The target is a lipoprotein SmpA/OmlA domain-containing protein from Hymenobacter, or possibly one domain of it. The site spans several strands and nearby loops, and the binder is a helical minibinder of 87 residues.

Target sequence: MVTVNGKSKEPLTVQQLESQLGRPDSISKTTFECAGELETINGPSSRAWYYGQTMYEVNENREILSSFEVTSGKFQGKVGKLTLNRNTTLADVRRFYPVSAKPAKVLYEGRSVEMMSVPLYDKGKRMDDSLDLLFRNGRLQEVIFGSPC

Starting binder: MSKVEEAREMVRRFFRNPGSPEARERFEQLLKRARRYYRDGEYDVAAALLESFLELLSARAAPFSPVFSDRDIARVLRLYLRPLQAQ

Predicted starting complex, target first:
């Protein structure tokens, strides 16, 4: 089970989102290129709402968190016993997921960008979805929920 | 010329000048084409598109880094790694 700020990830209303976080900083001009999580319910036309680098999928009156940044301190997560915040390192993830974490890395202009994927479990069963963890220079920047596409 | 070689050449042309005003649109088109090739089962062509972009970024980082953020790079990496991580 993954939690964000102590709460399970689940669809809520746009009104609930706006009451908690206010108006988004920006809304994507185009719809999702691949089916969003909410499109199985409401059909196509999901858009991205951004709060800084944190992104919500919004479709009609529903929303669900798609990814969150950990650098500002406004968001943090937990998957199993692993805390996901701005202090989380690659070594932390490998300690909790030594077999299943699969990195990819690009180095350029003195910065290192890495991504690791962590499997998700529900009641002991491996889910189809995963968490993608984006690191810059060994420090966690962003947590991205696996989505179709 | 093979589809793989054509994909690599297209990426070189698209990003010969990453500072051009068209660079953002070309980046989005790159991702869209890669997704389409994956959907159509042409995994090697999709991989070639994404690898070619990452290779240009690595080789010519200075002109690319003001244009493409860590999030843009993550989008490429997620798509490139998806077939390996899904199975």
């Amino acid at each position: 089970m993954v939690t964000v700020n102590g709460k399970s990830k689940e669809p809520l209303t746009v009104q609930q989102l706006e009451s908690q976080l206010g108006r988004p900083d920006s809304i994507s001009k185009t719809t999702f290129e691949c089916a969003g999580e909410l499109e199985t319910i409401n059909g196509p036309s999901s858009r991205a709402w951004y709060y800084g680098q944190t992104m919500y999928e919004v479709n009609e009156n529903r929303e669900i968190l798609s990814s969150f940044e950990v650098t500002s301190g406004k968001f943090q997560g937990k998957v199993g016993k692993l805390t996901l915040n701005r202090n989380t390192t690659l070594a932390d993830v490998r300690r909790f997921y030594p077999v299943s974490a699969k990195p990819a890395k690009v180095l350029y202009e003195g910065r290192s960008v890495e991504m690791m994927s962590v499997p998700l479990y529900d009641k002991g069963k491996r889910m189809d979805d995963s968490l993608d963890l984006l690191f810059r220079n060994g420090r966690l920047q962003e947590v991205i929920f696996g989505s179709p596409c | 010329m093979s589809k793989v070689e054509e994909a690599r050449e297209m990426v070189r042309r698209f990003f010969r000048n990453p500072g051009s005003p068209e660079a953002r649109e070309r980046f989005e088109q790159l991702l869209k084409r890669a997704r389409r090739y994956y959907r159509d089962g042409e995994y090697d062509v999709a991989a070639a598109l994404l690898e070619s972009f990452l290779e240009l970024l690595s080789a010519r980082a200075a002109p690319f880094s003001p244009v493409f953020s860590d999030r843009d790079i993550a989008r490429v990496l997620r798509l490139y790694l998806r077939p390996l991580q899904a199975q």

All structures and outcomes here are computed predictions, not measurements. Each candidate is one mutation of the working design, the best so far.

## Candidate 1

Problem: Does Ala74Asp, in helix 5, make a poorer predicted binder than the starting design?

Solution: Yes, a poorer one. Alanine rests on the target's Leu134, while the aspartate variant cannot be placed reliably. A charge probably sits badly against that hydrophobic side chain.

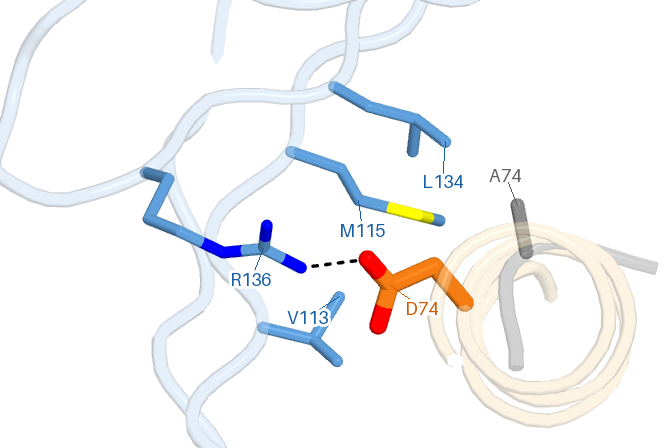
Ala74Asp near the target's Leu134 and Met115, with the old side chain gray, the new one orange and target residues blue. In every panel, a dashed line is a polar contact in that particular model; a bond that most other predictions lack is treated as absent in the text.

## Candidate 2

Problem: Does Arg78Tyr, in helix 5, hurt predicted binding?

Solution: Yes, it hurts. Arginine lies against the target's Met115 and Ile144, forms a salt bridge with Asp132 and hydrogen-bonds to the Phe145 backbone. With tyrosine the binding mode is uncertain; a rigid ring may fit poorly here.

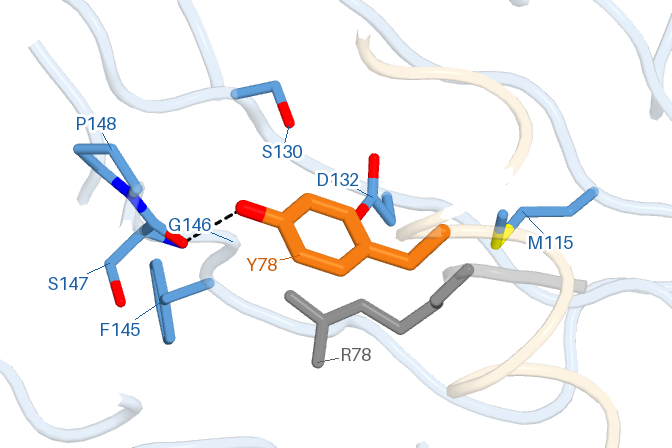
Arg78Tyr with the target's Met115, Asp132 and Phe145.

## Candidate 3

Problem: Does Gln85Leu, in helix 5, gain or lose predicted affinity?

Solution: It gains. Glutamine hydrogen-bonds to the target's Ser117; leucine instead nestles against Ser117 and Lys102 and makes a backbone hydrogen bond to Arg126. Elsewhere, binder Ser58 bonds to the target's Leu107 backbone, and binder Leu81 reaches Pro103. Nonpolar packing seems worth more than the old bond. Leu85 enters the working design.

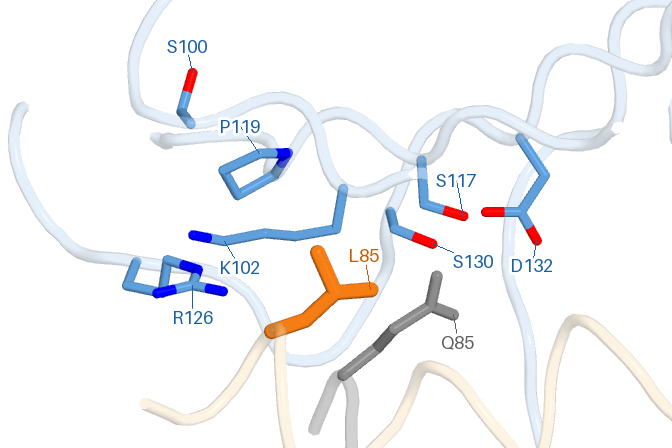
Gln85Leu with the target's Lys102, Ser117 and Arg126.

## Candidate 4

Problem: Is Leu81Asn, in helix 5, predicted to be better, worse or tied?

Solution: Worse. Leucine covers the target's Lys102, Pro103 and Ala104, and no dependable complex emerges with asparagine. A polar amide is probably a poor match for this carbon-rich surface.

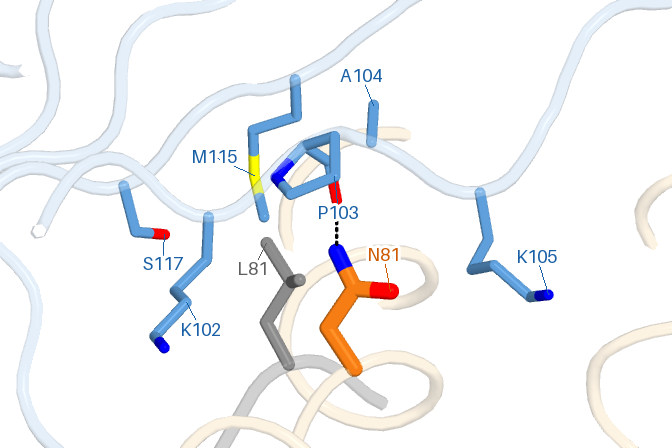
Leu81Asn with the target's Lys102, Pro103 and Ala104.

## Candidate 5

Problem: Is Arg78Gln, in helix 5, expected to increase affinity?

Solution: Yes, a large increase is expected. Both side chains lie against the target's Met115 and Asp132, but a hydrogen bond to Asp132 replaces the salt bridge. Binder Arg35 and Tyr80 pick up the target's Glu33 and Ala104, respectively, while binder Arg71 loses its bond to Ser67. A shorter, neutral donor may fit more comfortably. Gln78 is carried forward.

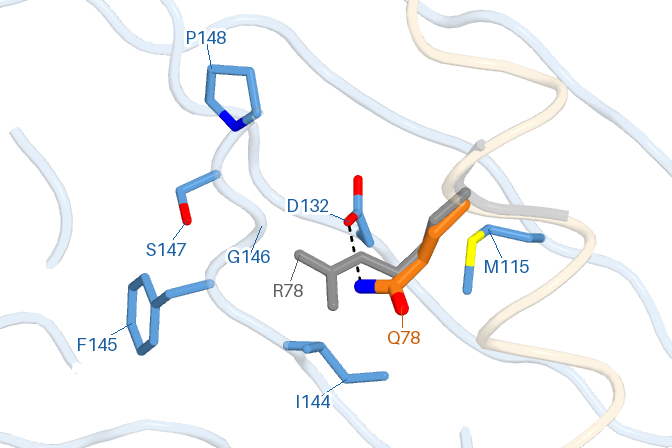
Arg78Gln with the target's Met115 and Asp132.

## Candidate 6

Problem: Is Leu85Tyr, in helix 5, a poorer predicted binder than the working design?

Solution: Yes, far poorer. Tyrosine keeps the backbone bond to the target's Arg126 and adds a bond to the Ser117 backbone, and new hydrogen bonds appear elsewhere. However, binder positions 85 and 81 both lose the target's Lys102, whose hydrocarbon stem may be the more valuable contact.

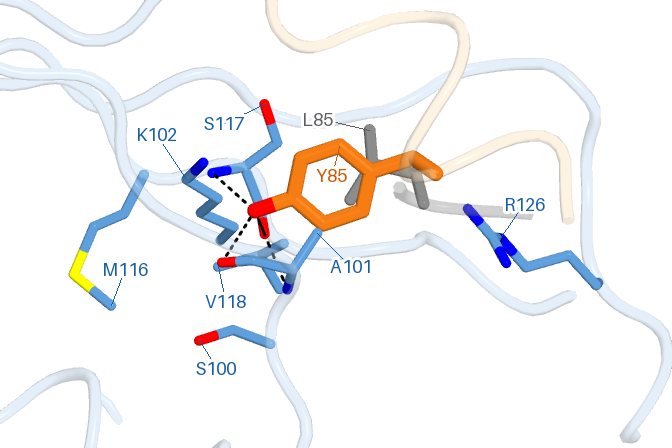
Leu85Tyr with the target's Lys102, Ser117 and Arg126.

## Candidate 7

Problem: Does Leu81Arg, in helix 5, hurt modelled binding?

Solution: Yes, badly. Leucine now spans the target's Lys102, Pro103, Ala104 and Met115, whereas arginine leaves the docking unresolved. Like asparagine, it brings polar atoms to a largely nonpolar patch, and Lys102 may also repel it.

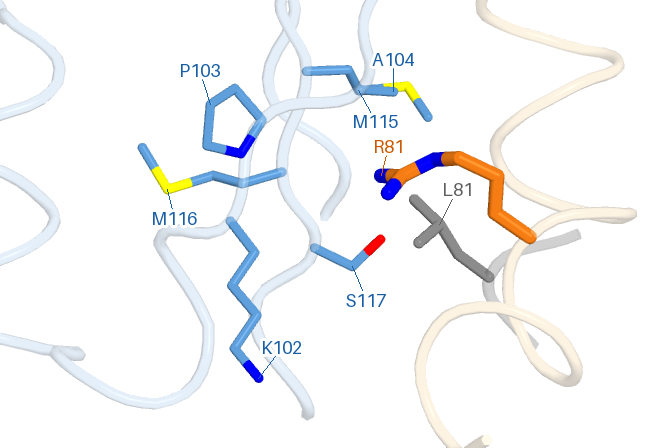
Leu81Arg with the target's Lys102, Ala104 and Met115.

## Candidate 8

Problem: Does Gln78Leu, in helix 5, gain or lose computed affinity?

Solution: It loses a great deal. Leucine still meets the target's Met115 and Asp132 and adds Leu134, but the hydrogen bond to Asp132 vanishes and the binder docks differently. That carboxylate probably needs a polar partner.

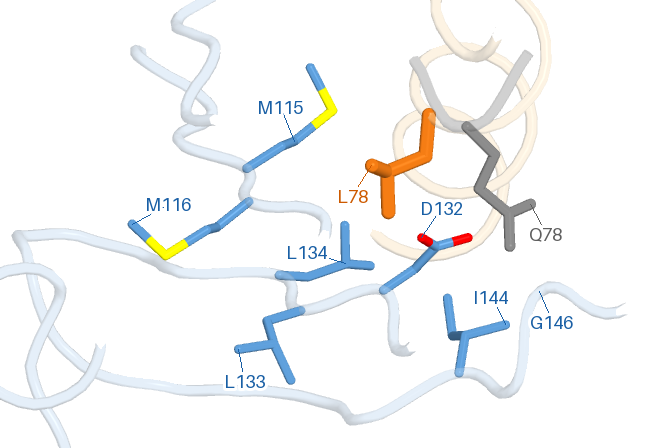
Gln78Leu with the target's Met115, Asp132 and Leu134.

## Candidate 9

Problem: Is Leu57Ala, in helix 3, predicted to be better, worse or tied?

Solution: Much worse. Leucine leans on the target's Val106 and Tyr108; with alanine there is no trustworthy placement. A methyl group is presumably too small to fill that hydrophobic space.

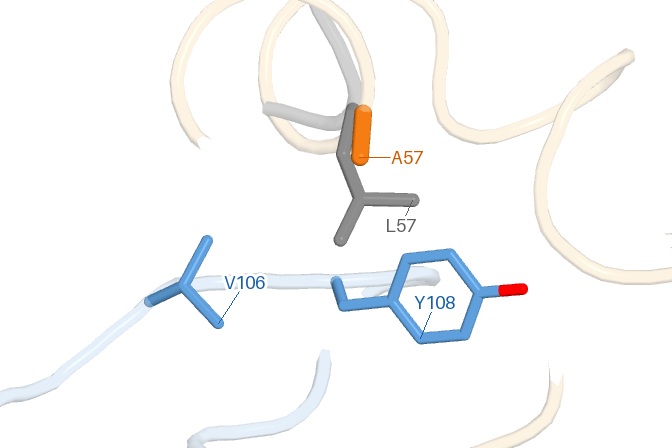
Leu57Ala, laid onto the earlier design's pose, with the target's Val106 and Tyr108.

## Candidate 10

Problem: Is Leu31Met, in helix 2, expected to increase affinity?

Solution: No; a large decrease is expected. Leucine only grazes the target's Glu33, and methionine makes no consistent contact. These contacts do not explain so large an effect.

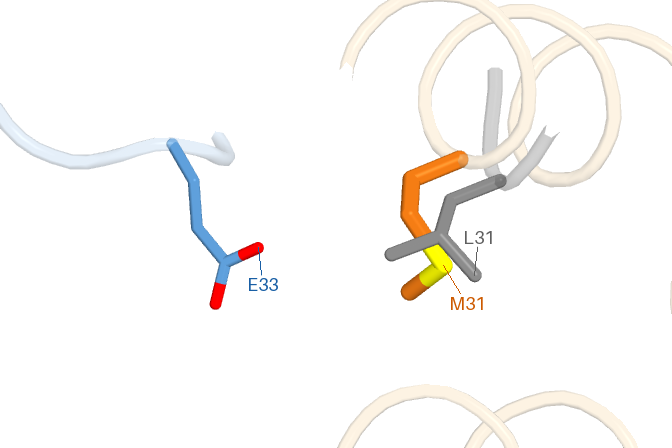
Leu31Met with the target's Glu33.

## Candidate 11

Problem: Does Arg82Lys, in helix 5, make a poorer predicted binder?

Solution: Yes, a poorer one. Arginine rests against the target's Pro148, while lysine hydrogen-bonds to the Ser147 backbone instead. The charge is unchanged, so arginine's broad, flat tip may be what suits this loop.

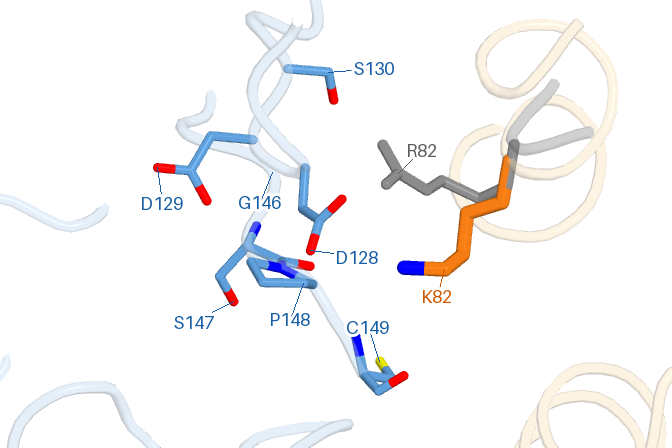
Arg82Lys with the target's Ser147 and Pro148.

## Candidate 12

Problem: Does Asp70Glu, in helix 5, hurt predicted binding?

Solution: No, it helps. Aspartate pairs with the target's Arg136; glutamate forms salt bridges with both Arg111 and Arg136 and lies against Val113. The extra reach apparently outweighs binder Leu57 and Ile73 losing the target's Val106 and Val113, respectively. Glu70 joins the working design.

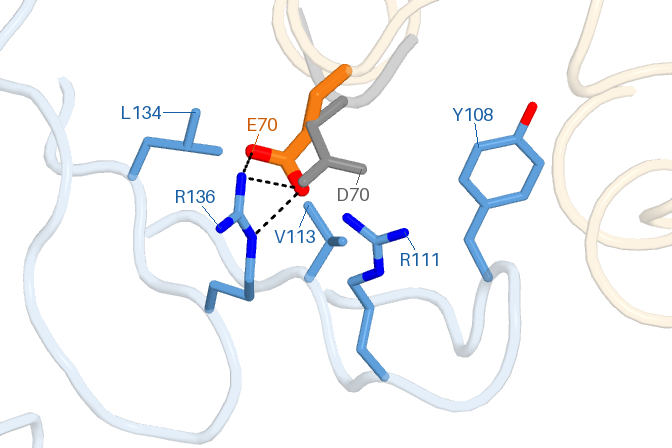
Asp70Glu with the target's Arg111, Val113 and Arg136.

## Candidate 13

Problem: With Gln78 and Glu70 now present, does Leu81Asn gain or lose predicted affinity?

Solution: It loses heavily. Leucine here touches the target's Lys102, Pro103, Ala104, Met115 and Ser117, and asparagine again yields no reliable complex. The need for a hydrophobic side chain appears to persist.

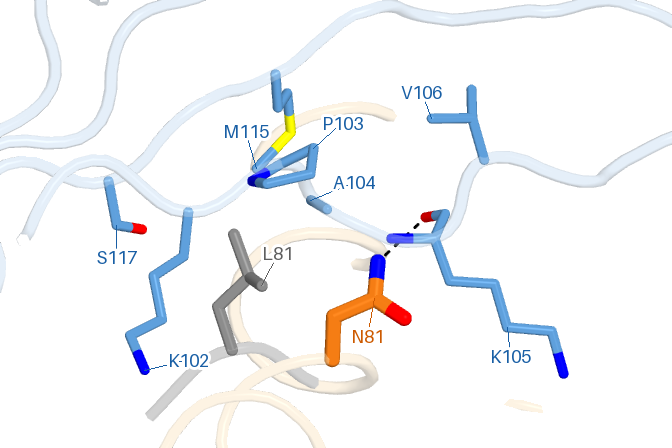
Leu81Asn with the target's Pro103, Ala104, Met115 and Ser117.

## Candidate 14

Problem: Is Leu84Arg, in helix 5, predicted to be better, worse or tied?

Solution: Far worse. Leucine lies along the target's Lys102, and the arginine variant has no clear binding mode. Replacing nonpolar contact with a like charge is a plausible cause.

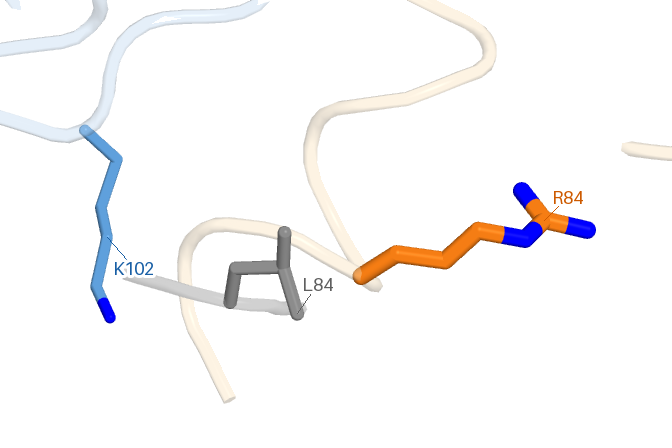
Leu84Arg with the target's Lys102.

## Candidate 15

Problem: Is Phe64Tyr, in helix 4, expected to increase affinity?

Solution: No; a steep drop is expected. Phe64 hydrogen-bonds through its backbone to the target's Tyr108, and the variant cannot be docked with confidence. Tyrosine has the same backbone, so that contact leaves the loss unexplained.

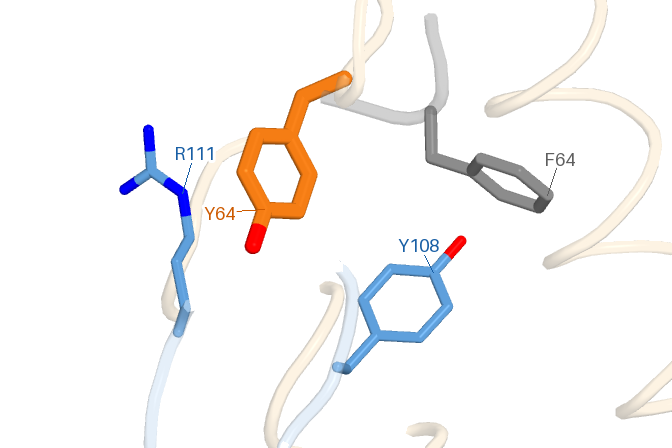
Phe64Tyr with the target's Tyr108 and Arg111.

## Candidate 16

Problem: Does Gln78Lys, in helix 5, make a poorer predicted binder?

Solution: Yes, much poorer. Lysine keeps the target's Met115 but loses glutamine's packing and hydrogen bond with Asp132, despite its complementary charge. Taken with arginine, tyrosine and leucine, this suggests that a well-placed donor of moderate size matters more than charge.

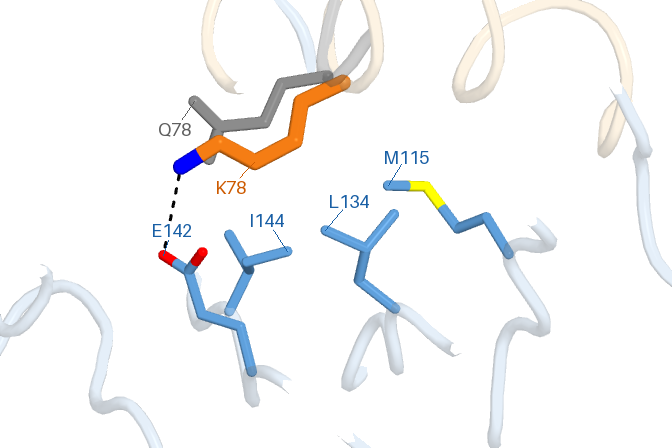
Gln78Lys, with the old binder laid onto the new pose, near the target's Met115 and Leu134.

## Candidate 17

Problem: Does Ser58His, in helix 3, hurt modelled binding?

Solution: Yes, severely. Serine hydrogen-bonds to the target's Leu107 backbone, whereas histidine merely brushes Glu109. Binder Leu77 gains the target's Val113, evidently too little to compensate. The ring may be too bulky to approach the strand as serine does.

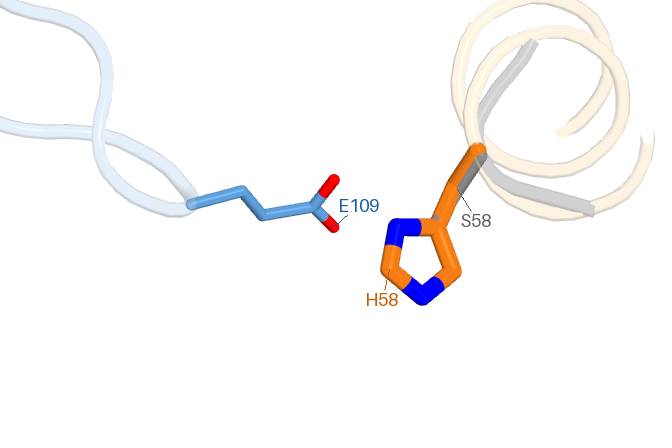
Ser58His, with the old binder laid onto the new pose, near the target's Glu109.

## Candidate 18

Problem: Does Ser65Trp, in helix 4, gain or lose predicted affinity?

Solution: It loses affinity. Tryptophan retains the backbone bond to the target's Tyr108 and lies against Tyr108 and Glu109, but gives up serine's hydrogen bond to Glu109. The added surface apparently cannot replace that bond.

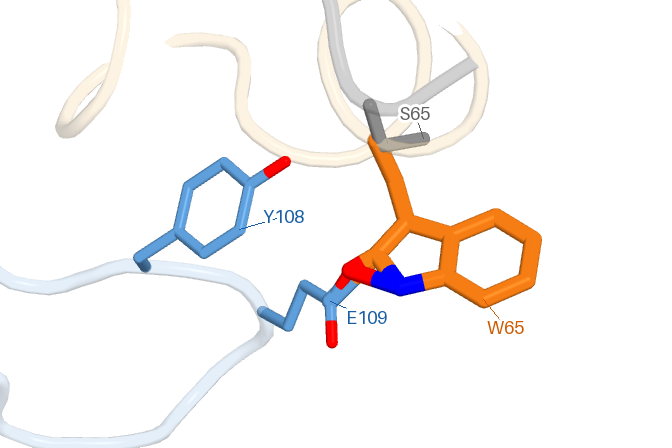
Ser65Trp with the target's Tyr108 and Glu109.

## The final design

The best design is candidate 12, carrying Gln85Leu, Arg78Gln and Asp70Glu. It is predicted to bind far better than the start, with a confidently modelled interface.

Final binder: MSKVEEAREMVRRFFRNPGSPEARERFEQLLKRARRYYRDGEYDVAAALLESFLELLSARAAPFSPVFSERDIARVLQLYLRPLLAQ

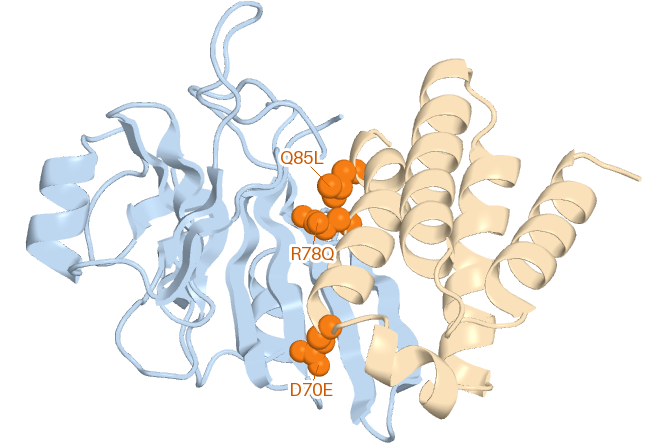
The final complex, target pale blue and binder pale orange, with side chains that differ from the start as orange spheres.

## What the target wants

The predictions favor an interface carried largely by helix 5. Binder position 70 prefers an acid long enough to reach the target's Arg111 and Arg136, position 74 alanine over aspartate against Leu134, and position 78 a neutral amide that bonds to Asp132. Leucines at binder positions 81, 84 and 85 suit the surface around the target's Lys102, and arginine at 82 suits Pro148.

From helices 3 and 4, the predictions favor Leu57 against the target's Tyr108, with small serines at 58 and 65 bonding to its Leu107 backbone and Glu109. Binder Leu31 and Phe64 are also best kept, for unclear reasons.

The modelled losses warn against polar or charged side chains at 81, arginine at 84, a shrunken 57, and bulky rings at 58, 65, 78 or 85. At 78, neither a purely hydrophobic side chain nor a positive charge matches glutamine.